The target is a TIR domain-containing protein from Priestia.

Target sequence: MSDVCILYNGSSHNYQQIASVKDELEACLTSKGVHAEAISYHDVHALKQEAQKEVKAFISKMNQAKSIVVLLSGVNETYVESFERLTKILPEDLLYKKILLPILIGENVNSLLKAKYDLKLLASFLGRPYWLSSLFLLHEYVSFTGINNANAKSRLKEAVDELIYKGNLSLQTFIK

Starting binder, a 64-residue minibinder: NDEDEDEMLEDIYELLSVFEEMLDDPGSKRDVIRDYALQLSELVPAVNDPDAIAAFRELARRFQ

In silico complex, binder last:
Amino acid sequence: MSDVCILYNGSSHNYQQIASVKDELEACLTSKGVHAEAISYHDVHALKQEAQKEVKAFISKMNQAKSIVVLLSGVNETYVESFERLTKILPEDLLYKKILLPILIGENVNSLLKAKYDLKLLASFLGRPYWLSSLFLLHEYVSFTGINNANAKSRLKEAVDELIYKGNLSLQTFIK
Amino acid sequence: NDEDEDEMLEDIYELLSVFEEMLDDPGSKRDVIRDYALQLSELVPAVNDPDAIAAFRELARRFQ
Repeated sequence: MSDVCILYNGSSHNYQQIASVKDELEACLTSKGVHAEAISYHDVHALKQEAQKEVKAFISKMNQAKSIVVLLSGVNETYVESFERLTKILPEDLLYKKILLPILIGENVNSLLKAKYDLKLLASFLGRPYWLSSLFLLHEYVSFTGINNANAKSRLKEAVDELIYKGNLSLQTFIK
Repeated sequence: NDEDEDEMLEDIYELLSVFEEMLDDPGSKRDVIRDYALQLSELVPAVNDPDAIAAFRELARRFQ
């Protein structure tokens, strides 16, 4: 069972950048002993006939995770239509009490904020998570081999540490 | 409103960190830095936070 679920769009126009960040994120979590599972939300809405089985599996994985990382790129890409479709098949409380870390890739201020806005729109329909500070990454610093800027890489590690710390506090409060 | 203002301020500080990364990177293209800085200059005054404004001005001076 996974403590962290990483949501991404496997059909993104920017898949190479997304996959590179996803792989680095998974490696960082693994090095800290955290079990994570990456799930593409695009696959959930694309399979109409099998949608109930895929949707149930998606929901089950989301419910088991205490923490959700949402990985989006705003580079020449928007999410409103796909997110609107998801809200019609996902429960209203899916994100309720989850710890949510946005990791947003963009080419400039406007594309980073656009991705943030699209994510907040989605979350407004799926329950109220606990929002961690967003990690903003320039697309120029994301290559085939990962994040190639030392400061950006350090900011990812700090965001992961915060995610783990808040997840542990939540678990301790729950157990007590 | 206070919660929205706090979130916007957090976003501004993260955008400032990105601006600093661009300035620290000798491979960054000047036109890209300029466009980023211009977009950021439209946002920073809206949060009305002296520390954020001062941080932006310090980074903008490095660009000039």

Every structure and binding outcome here is a prediction from a modeled interface, not a measurement.

Should we expect E to L at position 7, E to R at 21 and D to E at 25 to change binding? In the binder's first helix, E7 forms salt bridges with the target's K116 and K120, and E21 with its R155. The binder's loop residue D25 hydrogen-bonds to target Y141.

Prediction: Yes, much for the worse. Those bonds disappear, leaving L7 against target W131 and E25 bonded to N149. R21 puts a positive charge beside target R155, so repulsion may contribute. The starting binder remains the best design so far.

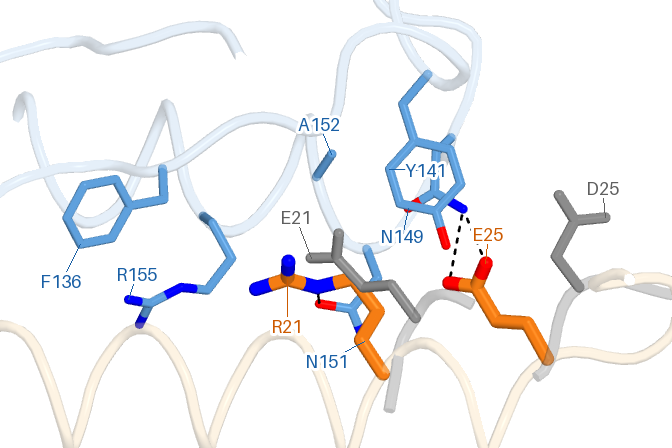
E to R at 21 and D to E at 25 near target Y141, N149 and R155, with old side chains gray, new ones orange and target residues blue. The close-ups each come from a single predicted structure, whose polar contacts are dashed; the description keeps to bonds found in a majority of the models.

Does Y to F at position 36 make a poorer binder? This tyrosine, in the second helix, rests against target N108 and V109.

Prediction: No, binding is comparable, and the mutation is not kept. Phenylalanine touches the same residues, suggesting that the hydroxyl adds little.

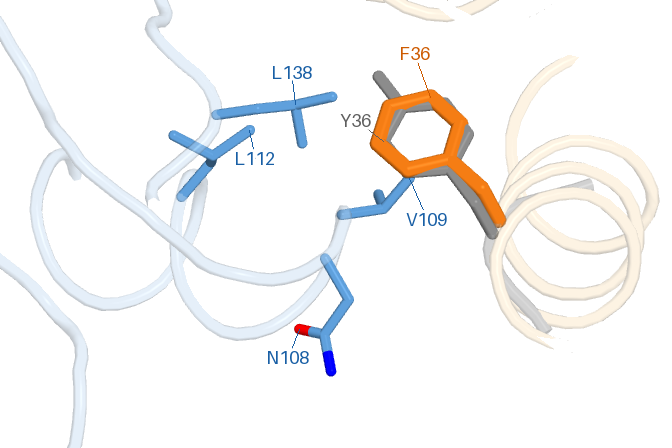
Y to F at 36 beside target N108 and V109.

Is a design with E to K at position 21, D to L at 25 and S to V at 28 better, worse or tied? All the original residues hydrogen-bond to target Y141, E21 through its backbone.

Prediction: Far worse. No reliable bound arrangement emerges, so the new contacts are unknown. Another positive charge near target R155 could be a problem, as could losing the polar loop side chains.

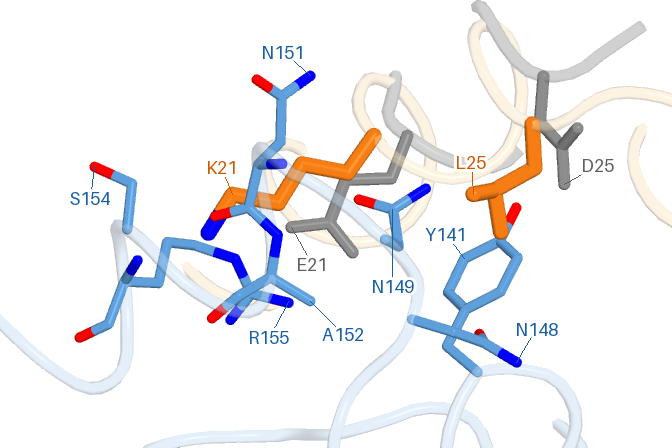
E to K at 21 and D to L at 25, overlaid on the earlier pose near target Y141 and R155.

What happens to affinity with D to A at position 2? This aspartate, at the start of the first helix, makes no lasting contact with the target.

Prediction: Affinity holds steady. Alanine also stays clear of the interface, which probably explains the tie. D2 stays.

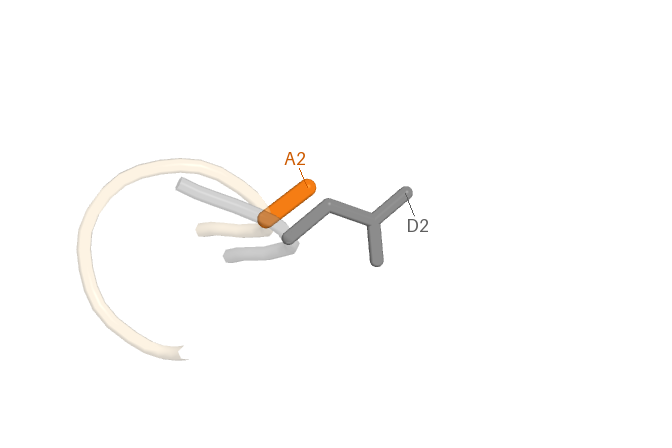
D to A at 2, with no target residue close enough to draw.

Would E to L at position 7, alone, tighten or loosen the grip? It removes the acid that pairs with target K116 and K120.

Prediction: Neither, likely, and E7 stays. Leucine lies against target K120 and W131, perhaps replacing the salt bridges with nonpolar contact. The first design's large loss therefore seems to involve its other mutations.

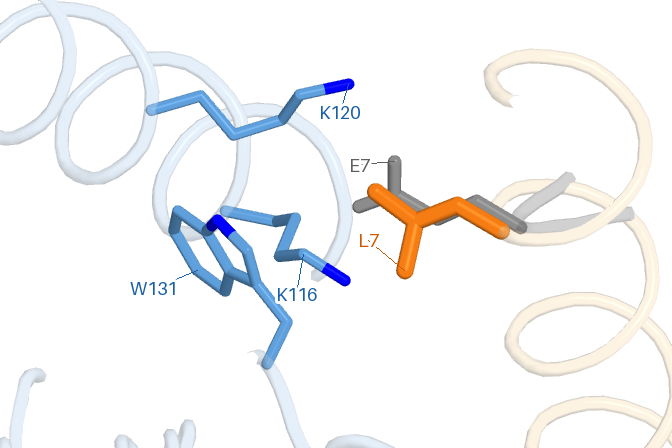
E to L at 7 among target K116, K120 and W131.

Would V to L at position 18, M to K at 22 and D to E at 24 leave binding intact? In the first helix, V18 touches target F136 and L138, M22 touches L138, and D24 grazes N151.

Prediction: No, it becomes much weaker. L18 keeps its partners, K22 gains a salt bridge to target E140, and E24 bonds to N151. However, binder D25 now sits near the like-charged E140, and binder S28 loses its bond to Y141. Extra bulk and charge may disturb this hydrophobic patch.

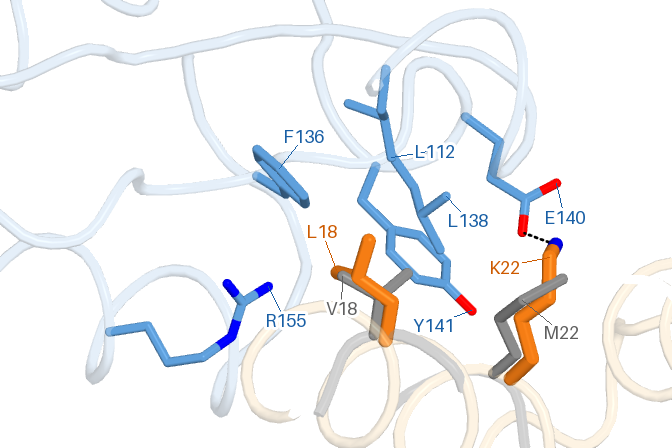
V to L at 18 and M to K at 22 near target F136, L138 and E140.

Is binding poorer with D to E at position 25, Q to R at 39 and L to V at 43? D25 holds target Y141. In the second helix, Q39 hydrogen-bonds to the backbone of target V109 and N110, and L43 touches L113.

Prediction: Yes, far poorer, with no dependable docked structure. Arginine may fit glutamine's backbone bonds badly, and valine may fall short of L113, but the effects cannot be separated.

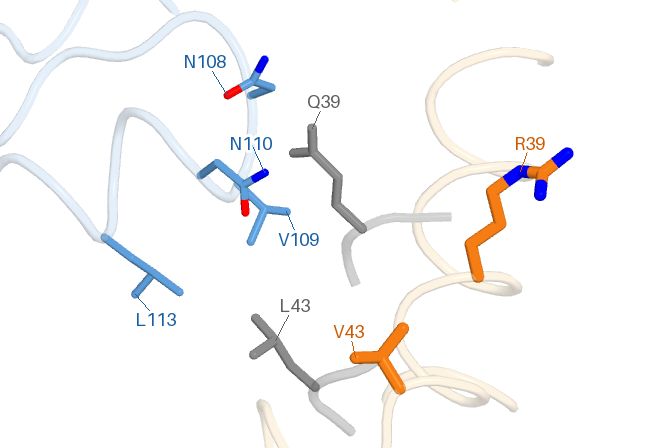
Q to R at 39 and L to V at 43, overlaid on the earlier pose near target V109, N110 and L113.

Does L to I at position 15 come out better, worse or tied? This first-helix leucine nestles among target V109, L112, L113 and F136.

Prediction: Far worse. Isoleucine loses L112, and neighboring binder E14 loses target L135. The two side chains are isomers, but isoleucine branches closer to the backbone, so this pocket appears to select for shape as well as hydrophobicity.

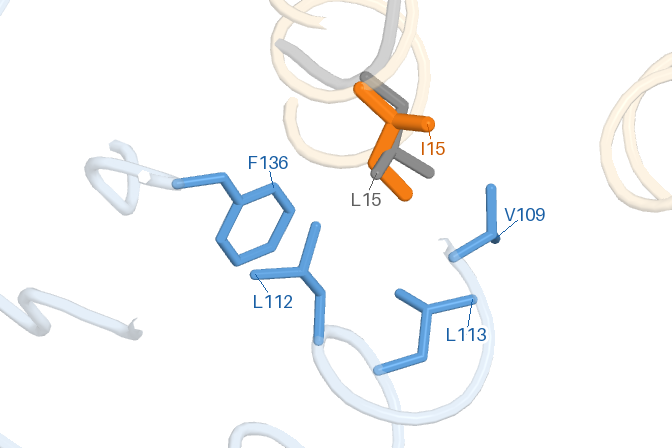
L to I at 15 among target V109, L112, L113 and F136.

How does affinity respond to E to P at position 10, S to D at 17 and L to W at 43? E10 hydrogen-bonds to target S133, S17 brushes R155, and L43 meets L113.

Prediction: Affinity falls sharply, and the model cannot place the binder with confidence. Proline could disrupt the first helix and tryptophan could crowd the surface around L113, though neither is tested alone.

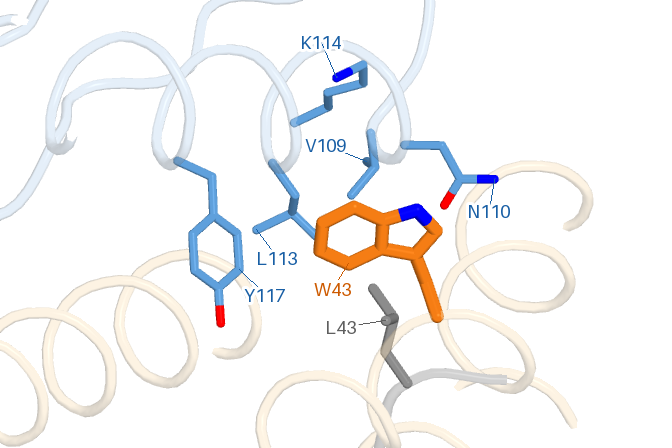
L to W at 43 near target L113, K114 and Y117.

Does E to Q at position 10 tighten or loosen the hold? The glutamate's partner is target S133.

Prediction: Neither, likely. Glutamine keeps the hydrogen bond, so the charge seems unnecessary. The best design so far keeps E10.

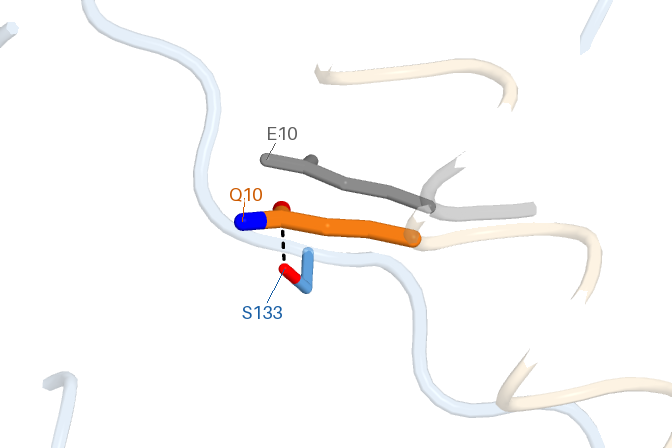
E to Q at 10 beside target S133.

Should Y to H at position 36 change binding? Tyrosine's ring covers target N108 and V109.

Prediction: Yes, much for the worse. Histidine keeps V109 but loses N108, which bonds to binder D35 instead. Since phenylalanine is tolerated, the site probably prefers a larger, less polar ring than histidine offers.

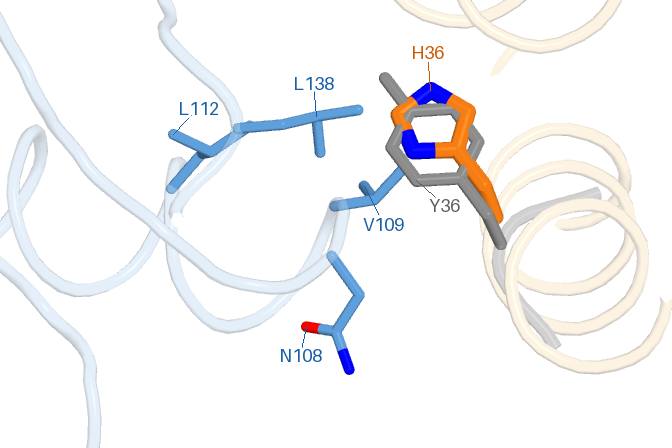
Y to H at 36 near target N108 and V109.

Do E to H at position 10, E to Q at 21 and L to Y at 40 weaken binding? E10 bonds to target S133, E21 pairs with R155, and the second helix's L40 just reaches V109.

Prediction: Yes, greatly. No trustworthy complex is modeled, so contacts cannot explain the loss. A bulky tyrosine crowding V109 is one possibility.

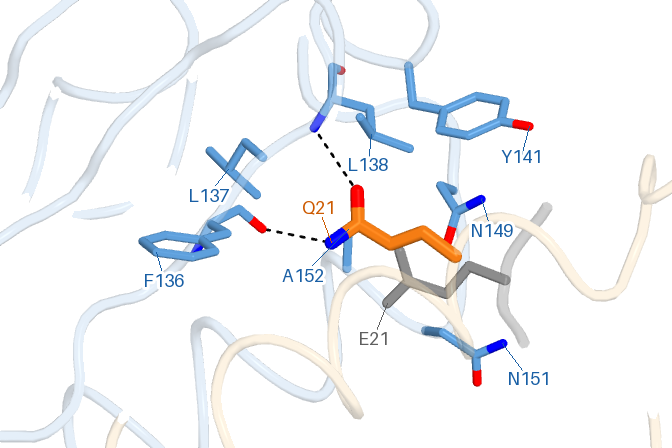
E to Q at 21 near target Y141, N151 and A152.

How would you tag E to G at position 14, V to K at 32 and Y to F at 36: better, worse or tie? E14 lies along target S134 to F136, bonds to the F136 backbone and forms a salt bridge with R155. V32, in the second helix, skims target E140, while Y36 touches N108 and V109.

Prediction: Better, and all three mutations enter the best design so far. G14 gives up nearly all of glutamate's contacts, K32 forms a salt bridge with E140, and F36 keeps its partners. The new charge pair is a plausible reason, since F36 alone ties, but glycine's contribution is unknown.

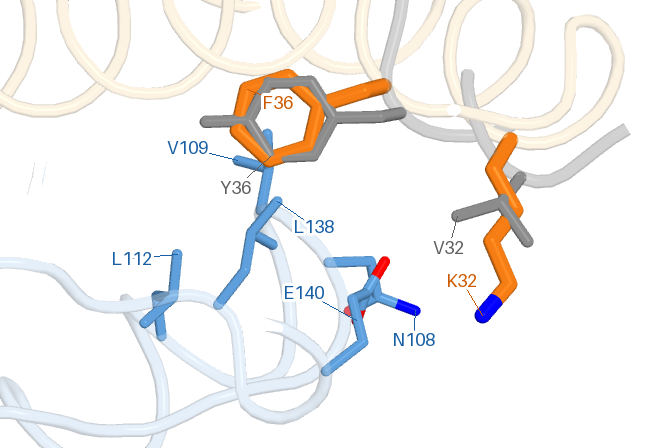
Y to F at 36 and V to K at 32 near target N108, V109 and E140.

What does S to L at position 28 do to affinity? This loop serine hydrogen-bonds to target Y141.

Prediction: Affinity rises, and L28 joins the best design so far. Leucine leans against target E140. Binder E21 gains contacts with target N149 and N151, and binder K32 bonds to the E107 backbone. The larger side chain may seat this end of the binder more snugly, outweighing the lost hydrogen bond.

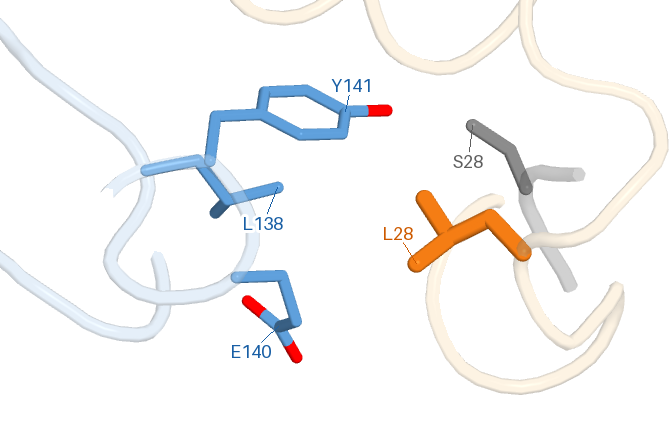
S to L at 28 near target L138, E140 and Y141.

Would D to E at position 35 firm up the grip or relax it? This second-helix aspartate has no consistent partner on the target.

Prediction: Neither, likely, so D35 stays. The longer glutamate hydrogen-bonds to target N108, but binder K32 loses contact with L138, and the two changes may cancel.

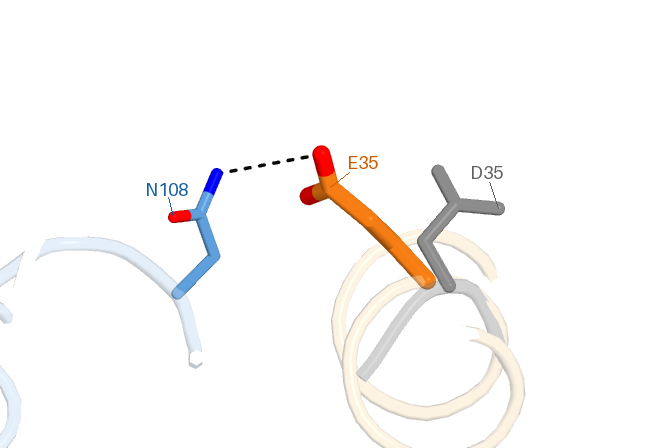
D to E at 35 beside target N108.

Will E to I at position 21 leave binding intact? E21 now touches target N149, hydrogen-bonds to Y141, N151 and A152, and pairs with R155.

Prediction: Yes, it stays about the same, and E21 is retained. Isoleucine rests against Y141 and N151, while binder S17 bonds to R155. These contacts may compensate, so the earlier losses involving position 21 cannot simply be blamed on a missing salt bridge.

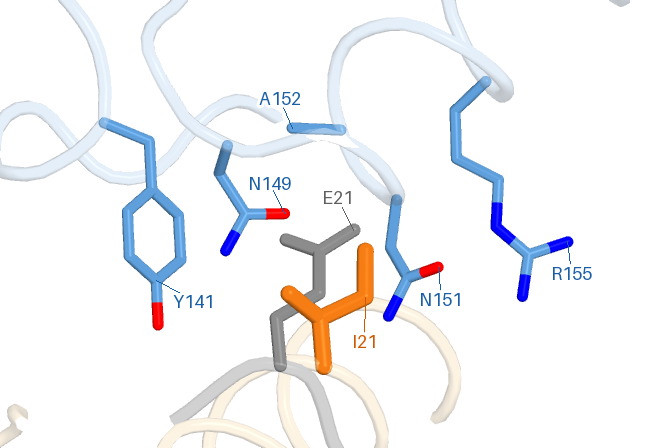
E to I at 21 near target Y141, N151 and R155.

Does the binder hold less well with M to A at position 22? Methionine reaches from the first helix to target L138.

Prediction: Yes, binding weakens. Alanine only grazes L138 and Y141, and binder K32 also loses L138. Although binder F36 now touches that leucine, it apparently cannot replace methionine's long nonpolar side chain.

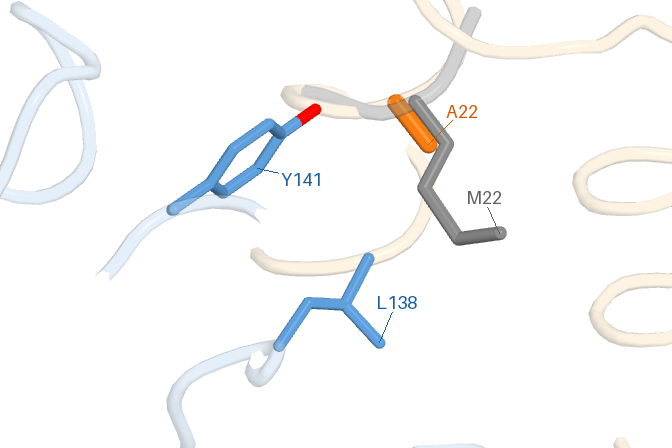
M to A at 22 near target L138 and Y141.

Is a design with E to I at position 7, E to M at 21 and L to M at 40 better, worse or tied? E7 pairs with target K116 and K120, E21 with R155, and L40 touches V109.

Prediction: Worse. I7 makes no lasting contact, M21 lies against target N151, A152 and R155 without a salt bridge, and M40 keeps V109. Binder F36 loses target L112, and binder Q39 loses its bond to the N110 backbone. Several small losses may add up.

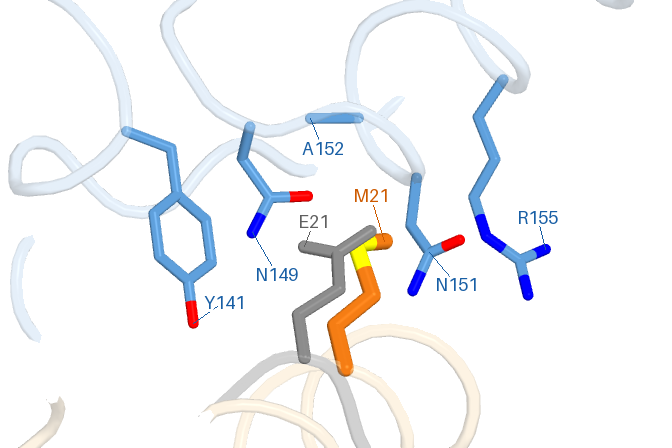
E to M at 21 near target N151, A152 and R155.

The best design overall carries E to G at 14, S to L at 28, V to K at 32 and Y to F at 36, and is predicted to bind better than the starting binder.

Final sequence: NDEDEDEMLEDIYGLLSVFEEMLDDPGLKRDKIRDFALQLSELVPAVNDPDAIAAFRELARRFQ

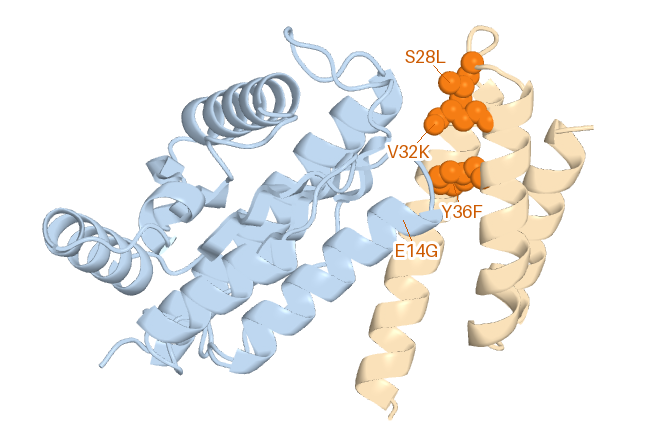
The whole final complex, with the target pale blue, the binder pale orange and side chains that differ from the start as orange spheres.

The predictions favor well-fitted nonpolar side chains over the target's V109, L112, L113, F136 and L138. On the binder, that means leucine at 15, a long hydrophobic residue such as methionine at 22, and phenylalanine or tyrosine at 36. Binder V18, L40 and L43 complete this surface, and Q39 bonds to the target backbone, though none of these is tested alone.

Near target E140, the predictions favor leucine at binder position 28 and, as part of a combined change, lysine at 32, with D25 still holding target Y141. Other positions are more forgiving: 7 accepts leucine, 10 glutamine and 21 isoleucine, each without a predicted gain.

The models argue against isoleucine at 15, alanine at 22 and histidine at 36. On evidence from combined mutations only, they also discourage a positive charge at 21 beside target R155 and proline at 10 in the first helix.